# Nanobody edits against a Breznakia endonuclease

The target is an endonuclease from unclassified Breznakia.

Target sequence: MYYIYMIRCSDDSIYTGITNDIDKRMKEHYYKLKQAAKYTKTRDVVSLDALWTAENRSLASKLEYYLKKLSKQEKEVLIKDPLQLPCEEYEYQKDITLEKCLKKEA

Starting nanobody, numbered sequentially along the chain: EVQLVESGGGLVQAGGSLGLSCSASGLTISTYTLGWYRQAPGKQREFVARIDIFGSTSYADTVKGRFTISRDNAKNTVYLQMNSLKPEDTAVYYCSSRFLRSTEYWGQGTLVTVSS

Computed backbone of the complex, before any changes:
């Protein structure tokens, strides 16, 4: 199972990525660990604004590629209503927040 | 602000070909689902063709093998190539665009008349 995420940074920018372990990845970005992206090492992570799951990495990469083409405004529209995504291969995860990811031990 | 403008409609003889185009302004089509619909006089608007955000196409059964939807993201334009035209293809053709499942934008339409 893979996660596709959009996180909001302190400069109001949106960073898009994929991972097989959302709790670990959110910690890496938030605490600026060695494995964090170059983009999030220089920006504080404010929130996890959208999260989907897909069955495999190939599906996750397709959605990541699409999301990275979106303008800032288009990303904001999707964040306001993530169920708008018209592809049944992706399941929106509304109950997973940045705070929950940071509190989880494993 | 958002506008879709169809062009290329006209009179064509049965068996002929016609290419429609739809120029978009106020949006970037590369992240939109794009479609063509048509409406004959006194009938409901019907689906013709669609190209999704991943590039996959679908067609109404009545046009499969004769019509081709495509897009040119650099020109912000969607196309409908219509071949082997029949009198039954006579209609006003509308292009549409939709960002995800939210607001769908429509053009004003272009008339295609296929004479026998």
């Amino acid at each position: 199972m893979y996660y596709i995420y959009m996180i909001r940074c302190s400069d109001d920018s949106i960073y898009t990525g994929i991972t097989n372990d959302i709790d670990k990845r959110m910690k890496e970005h938030y605490y600026k660990l060695k494995q964090a992206a170059k983009y999030t090492k220089t920006r504080d992570v404010v929130s996890l604004d959208a999260l989907w799951t897909a069955e495999n990495r190939s599906l996750a990469s397709k959605l990541e590629y699409y999301l990275k083409k979106l303008s800032k405004q288009e990303k904001e529209v999707l964040i306001k209503d993530p169920l708008q995504l018209p592809c049944e291969e992706y399941e929106y995860q509304k109950d997973i927040t940045l705070e929950k990811c940071l509190k989880k031990e494993a | 602000e958002v506008q879709l403008v169809e062009s290329g409609g006209g009179l064509v003889q049965a068996g002929g070909s016609l290419g429609l185009s739809c120029s978009a302004s106020g949006l970037t089509i590369s992240t939109y689902t794009l479609g063509w619909y048509r409406q004959a006089p006194g009938k409901q608007r019907e689906f013709v063709a669609r190209i999704d955000i991943f590039g996959s196409t679908s067609y109404a059964d009545t046009v499969k093998g004769r019509f081709t939807i495509s897009r040119d993201n650099a020109k912000n334009t969607v196309y409908l190539q219509m071949n082997s035209l029949k009198p039954e293809d006579t209609a006003v053709y509308y292009c549409s665009s939709r960002f995800l499942r939210s607001t769908e934008y429509w053009g004003q339409g272009t008339l295609v008349t296929v004479s026998s």

All structures and outcomes here reflect a computational view of the interface, and none is a laboratory measurement.

## CDR3 and binder position 32

Trial 1 makes Y32->V + L100->V in the starting design, the first incumbent. Binder Y32, in CDR1, grazes target E74, while L100, in CDR3, rests against target L78, Q84 and L85. The pair is predicted to diminish binding and is dropped. No reliable pose emerges. Valine may be too short to reach the target leucines, but the two edits cannot be separated.

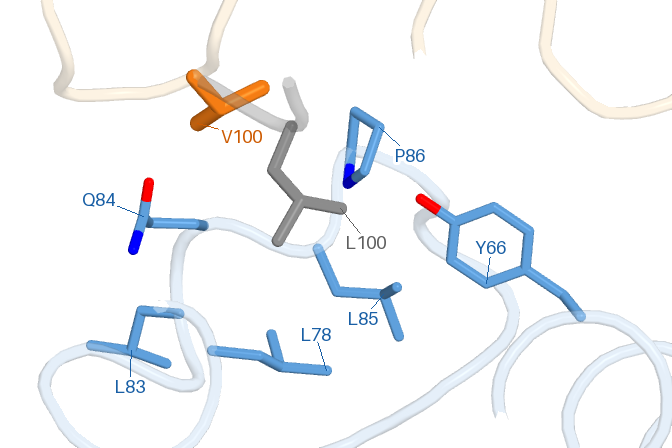
L100->V is overlaid on the incumbent's pose near target L78, Q84 and L85, with the old side chain gray, the new one orange and target residues blue. Only one of the repeated predictions is pictured each time, with dashes for its possible hydrogen bonds; the text counts only contacts that most of the models share.

Trial 2 combines L100->M + S102->L, changing the same leucine and a CDR3 serine that skims target Q84. The variant comes out behind in the prediction. Its placement is uncertain, although the result suggests that hydrophobic character alone does not satisfy this surface.

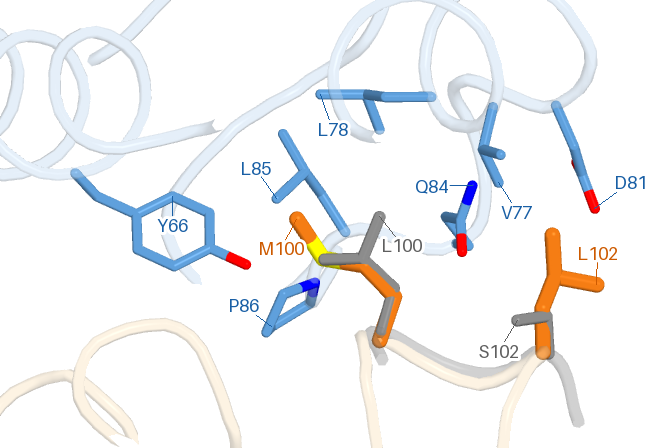
L100->M + S102->L is shown with target residues including L78, Q84 and L85.

In trial 3, R101->Y replaces the CDR3 arginine lying against target Q84. This edit is predicted to diminish binding. The new contacts are unresolved; a rigid ring may be a poor substitute for arginine's flexible chain and hydrogen-bond donors.

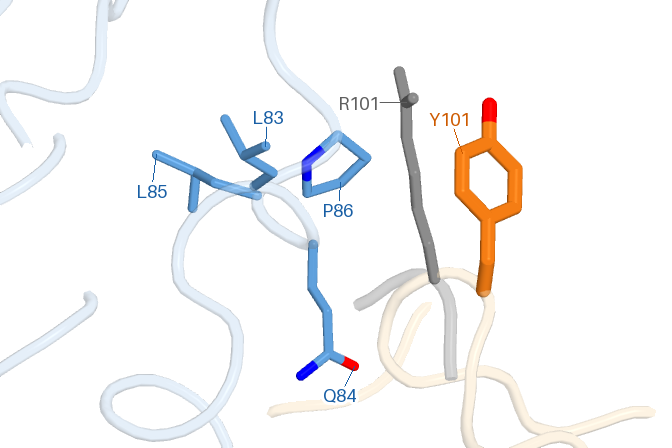
R101->Y is overlaid on the incumbent's pose beside target L83, Q84, L85 and P86.

Trial 4 applies L100->Q alone, at the contact with target L78, Q84 and L85. The prediction puts it behind the incumbent, without a dependable pose. A polar amide probably suits the two target leucines less well than a hydrocarbon side chain does.

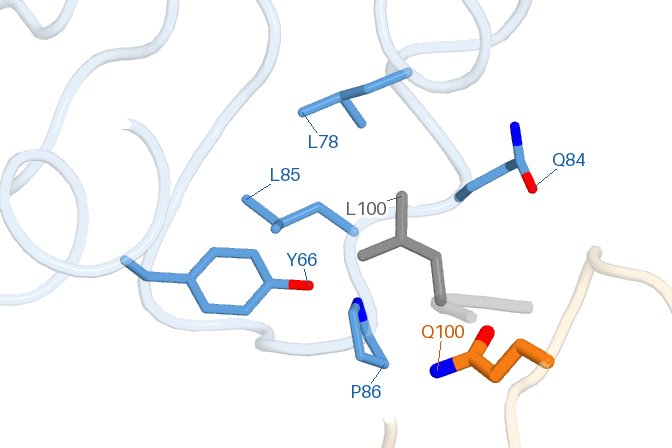
L100->Q is overlaid on the incumbent's pose near target L78, Q84 and L85.

Trial 5, F99->N, replaces the CDR3 ring that sits against target L70, E74 and V77. Predicted binding diminishes, so the starting design remains the incumbent. The variant cannot be placed reliably, plausibly because a small polar residue fails to cover this partly nonpolar patch.

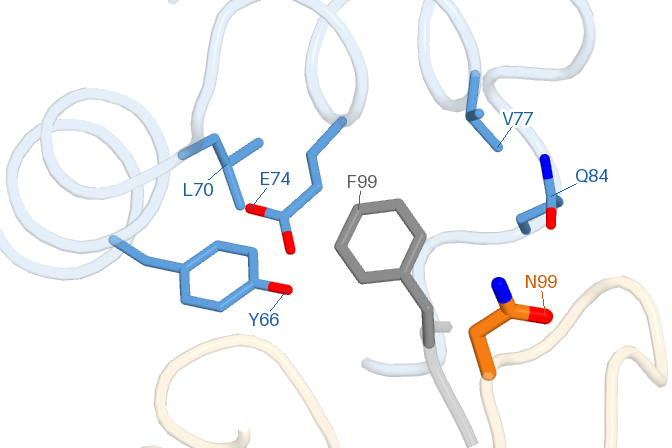
F99->N is overlaid on the incumbent's pose near target L70, E74 and V77.

## CDR1 and CDR3 around target E74

Trial 6 makes Y32->H, where the binder's tyrosine lightly contacts target E74. The edit is predicted to boost binding and is carried forward. Histidine touches E74 just as lightly, while binder R101 gains a backbone hydrogen bond to target Q84. The local contacts do not explain the gain, which may be indirect.

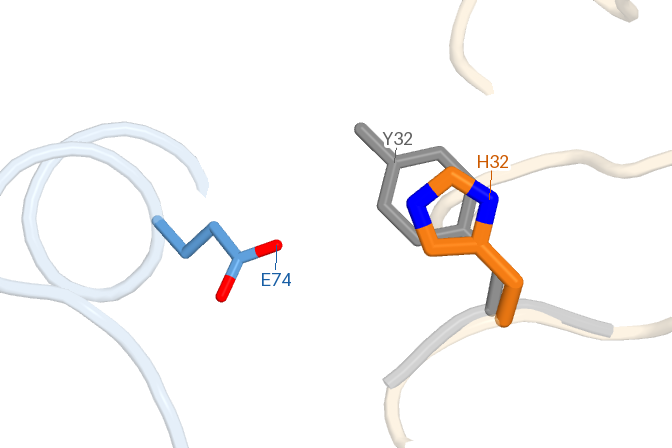
Y32->H is shown with target E74.

Trial 7 introduces T31->R + L100->Q. Binder T31, in CDR1, lies against target Y66, K69 and L70, with a backbone hydrogen bond to Y66 and another hydrogen bond to target E74; binder L100 meets target L78, Q84 and L85. The pair comes out far behind in the prediction and yields no trustworthy pose. Because L100->Q is already unfavorable alone, the effect of arginine stays unknown.

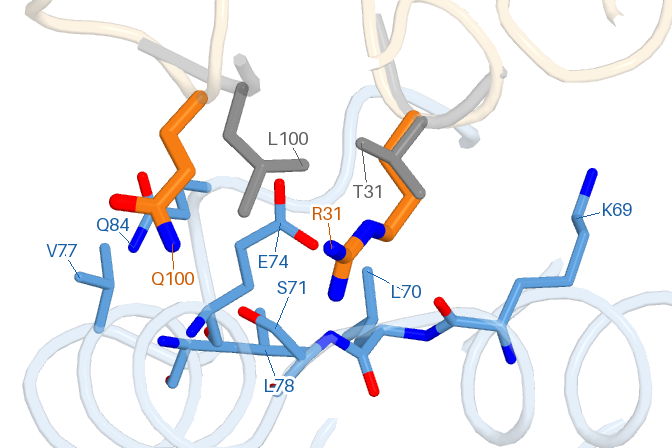
T31->R + L100->Q is overlaid on the incumbent's pose near target K69, L70, E74, L78 and Q84.

In trial 8, F99->L puts an aliphatic side chain in place of the ring touching target L70, E74 and V77. It is predicted to diminish binding sharply and is discarded. No new contacts can be assigned. Since leucine is also hydrophobic, the site probably depends on phenylalanine's size or flat shape.

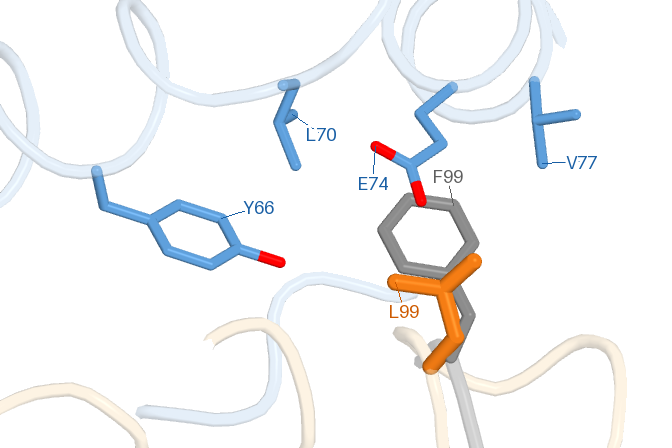
F99->L is shown with target Y66, L70, E74 and V77.

Trial 9, T31->K, changes only the threonine that hydrogen-bonds to target Y66 and E74. The variant comes out ahead in the prediction and becomes the incumbent. K31 keeps the backbone bond to Y66, lies along target L70 and E74, and forms a salt bridge with E74. Pairing a positive amine with that carboxylate is the likely source of the gain.

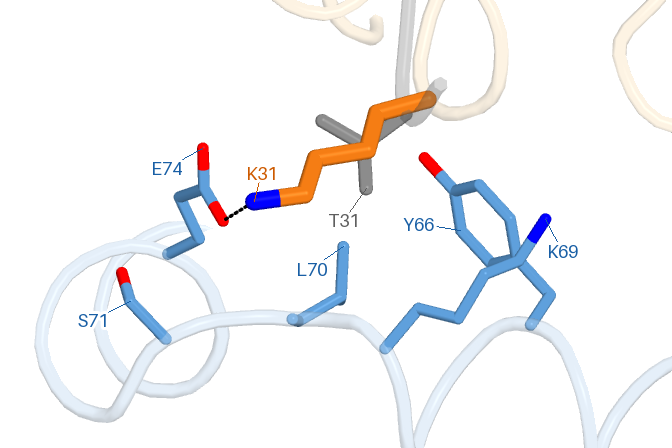
T31->K is shown with target Y66, K69, L70, S71 and E74.

## Around target Y66 and K69

Trial 10 pairs S30->N + S102->T. Binder S30, in CDR1, brushes target Y66 and K69, whereas S102 now has no consistent partner on the target. Together the edits are predicted to diminish binding, and the incumbent stands. With the pose uncertain, contacts offer no explanation.

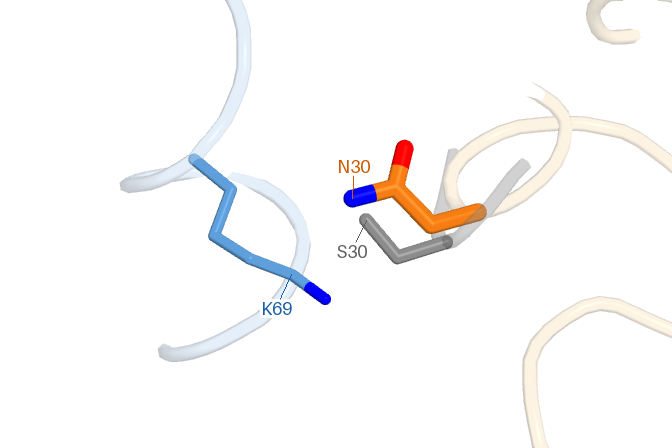
S30->N is shown with target K69.

Trial 11 makes I29->V + S30->N, changing the same serine and its CDR1 neighbor, which has no lasting target contact. This pair is predicted to boost binding, and both edits are kept. V29 also lacks a steady contact, but N30 makes a backbone hydrogen bond to target K69. Binder I53 gains contact with target C87, binder L100 reaches target Y66, and the backbones of binder R101 and target Q84 form a hydrogen bond. The loops may settle more closely overall, though neither edit alone can take the credit.

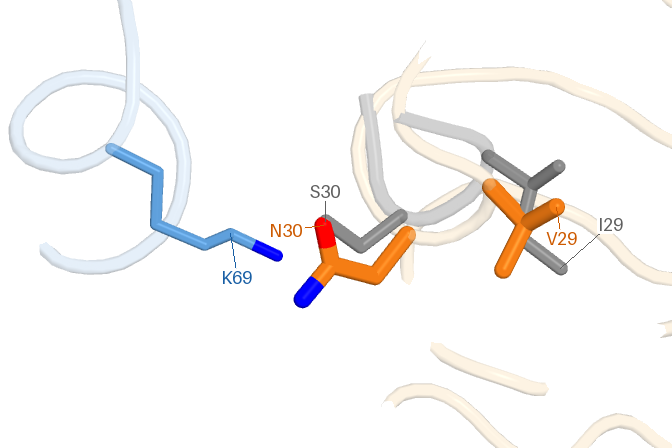
I29->V + S30->N is shown with target K69.

Trial 12 applies K31->W + I53->V. Binder K31 holds the salt bridge to target E74, touches L70, and hydrogen-bonds to Y66 and the K69 backbone; I53, in CDR2, rests on target Y66 and C87. The prediction leaves this variant far behind, with no settled pose. Tryptophan cannot form the salt bridge and valine offers less packing surface, so either edit could be responsible.

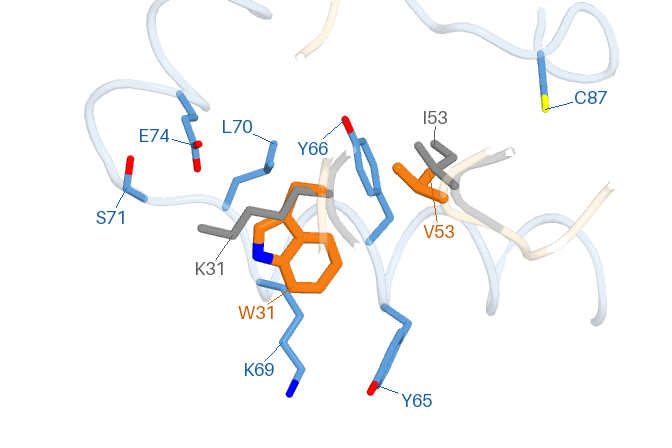
K31->W + I53->V is shown with target residues including Y66, K69, E74 and C87.

## CDR1 and binder position 99

In trial 13, L34->N alters a CDR1 residue with no regular target contact. Predicted binding is essentially unchanged, and the incumbent stays. N34 finds no steady partner either, while binder R101 loses its backbone hydrogen bonds to target Q84. Those bonds alone apparently do not decide the outcome.

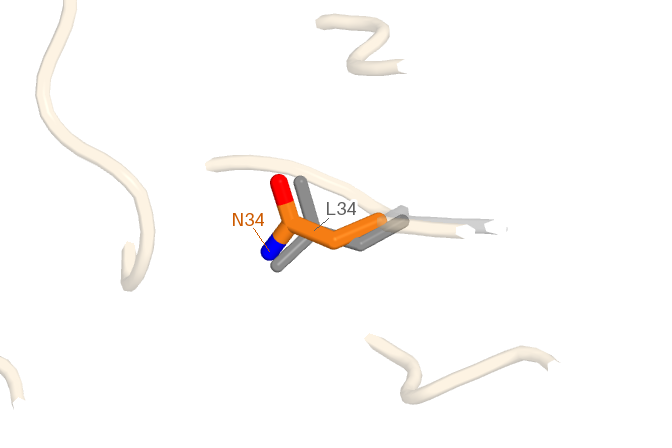
L34->N is shown, with no target residue close enough to draw.

Trial 14 combines N30->D + F99->I. Binder N30 has the backbone hydrogen bond to target K69, and F99 lies against target L70 and E74. The edits are predicted to diminish binding greatly and are dropped. The variant has no reliable placement. Loss of the ring would fit the other results at position 99, but aspartate may also contribute.

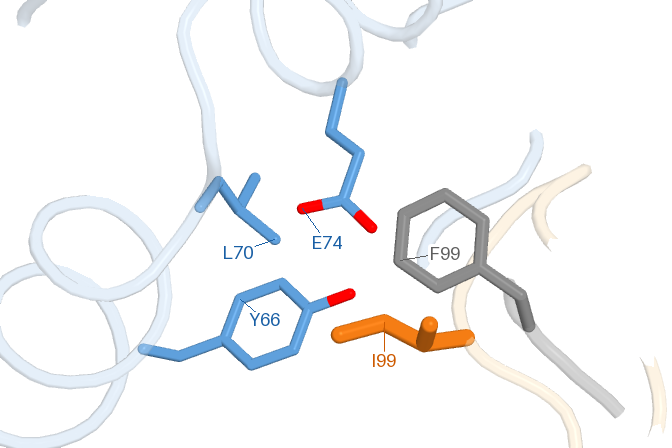
F99->I is shown with target Y66, L70 and E74.

Trial 15, H32->N, replaces a CDR1 histidine that no longer touches the target consistently. It comes out far behind in the prediction and is not kept. The pose is unresolved, and no direct contact of the histidine accounts for the loss.

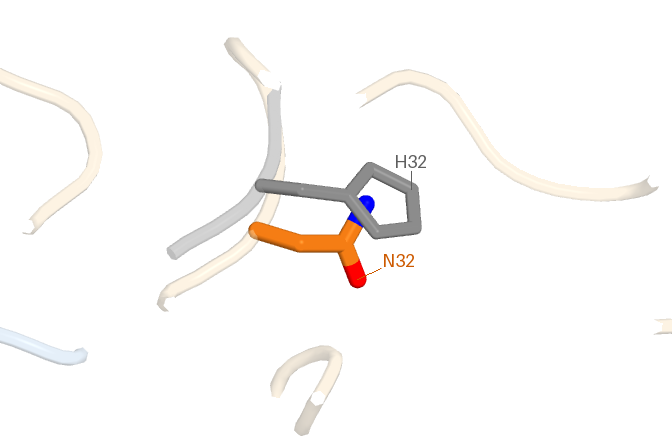
H32->N is shown, with no target residue within drawing range.

Trial 16 joins H32->N + L34->N, at two binder positions without steady target contacts. The combination comes out ahead in the prediction and becomes the incumbent. Neither asparagine engages the target, and the only new feature, binder framework R71 near the like-charged target K69, does not explain a gain. Since one edit is strongly unfavorable alone and the other neutral, the positions appear coupled, perhaps through the shape of CDR1.

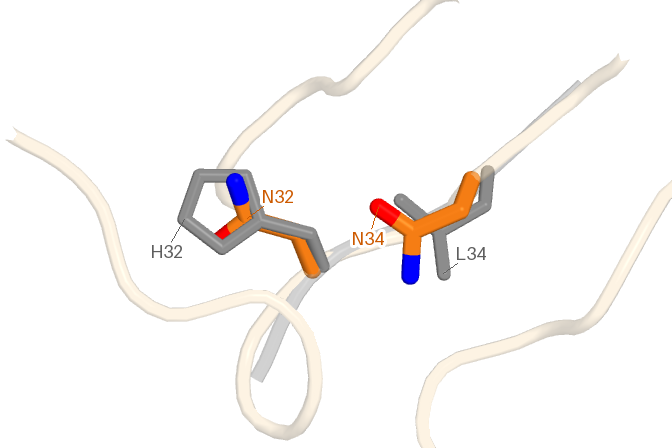
H32->N + L34->N is shown, with no target residue near enough to appear.

## The whole interface

The trial 16 variant is the best design overall and comes out far ahead of the start in the prediction, with a confidently modelled interface. Relative to the start, it carries I29->V + S30->N + T31->K + Y32->N + L34->N.

Final sequence: EVQLVESGGGLVQAGGSLGLSCSASGLTVNKNTNGWYRQAPGKQREFVARIDIFGSTSYADTVKGRFTISRDNAKNTVYLQMNSLKPEDTAVYYCSSRFLRSTEYWGQGTLVTVSS

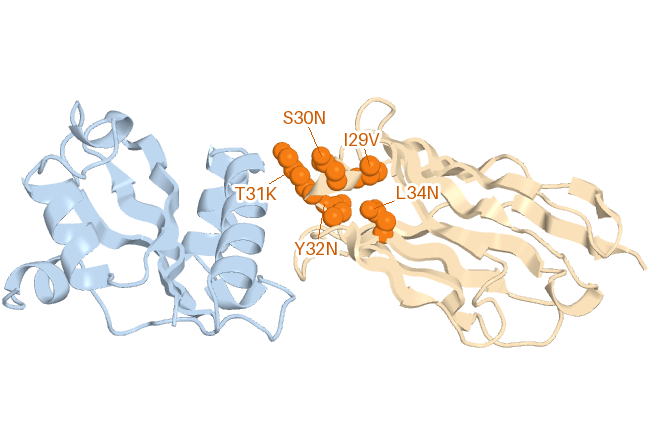
The final complex is shown with the target pale blue, the binder pale orange and side chains that differ from the start as orange spheres.

The predictions favor a binder that combines nonpolar packing with well-placed polar contacts. In CDR3, they favor phenylalanine at 99 against target L70 and E74, leucine at 100 against target Y66, L78 and Q84, and arginine at 101, which hydrogen-bonds along the target backbone from L83 to L85. In CDR2, I53 covers target Y66 and C87, and F54 meets target K62, L63, Y66, C87 and Y90, although I53 is never edited alone and F54 is never edited at all.

In CDR1, the predictions favor lysine at 31, opposite target E74. They also favor two pairs: V29 with N30, which makes a backbone hydrogen bond to target K69, and N32 with N34. They disfavor replacing the ring at 99 with a smaller polar or aliphatic side chain, glutamine at 100, tyrosine at 101, and asparagine at 32 without its partner at 34.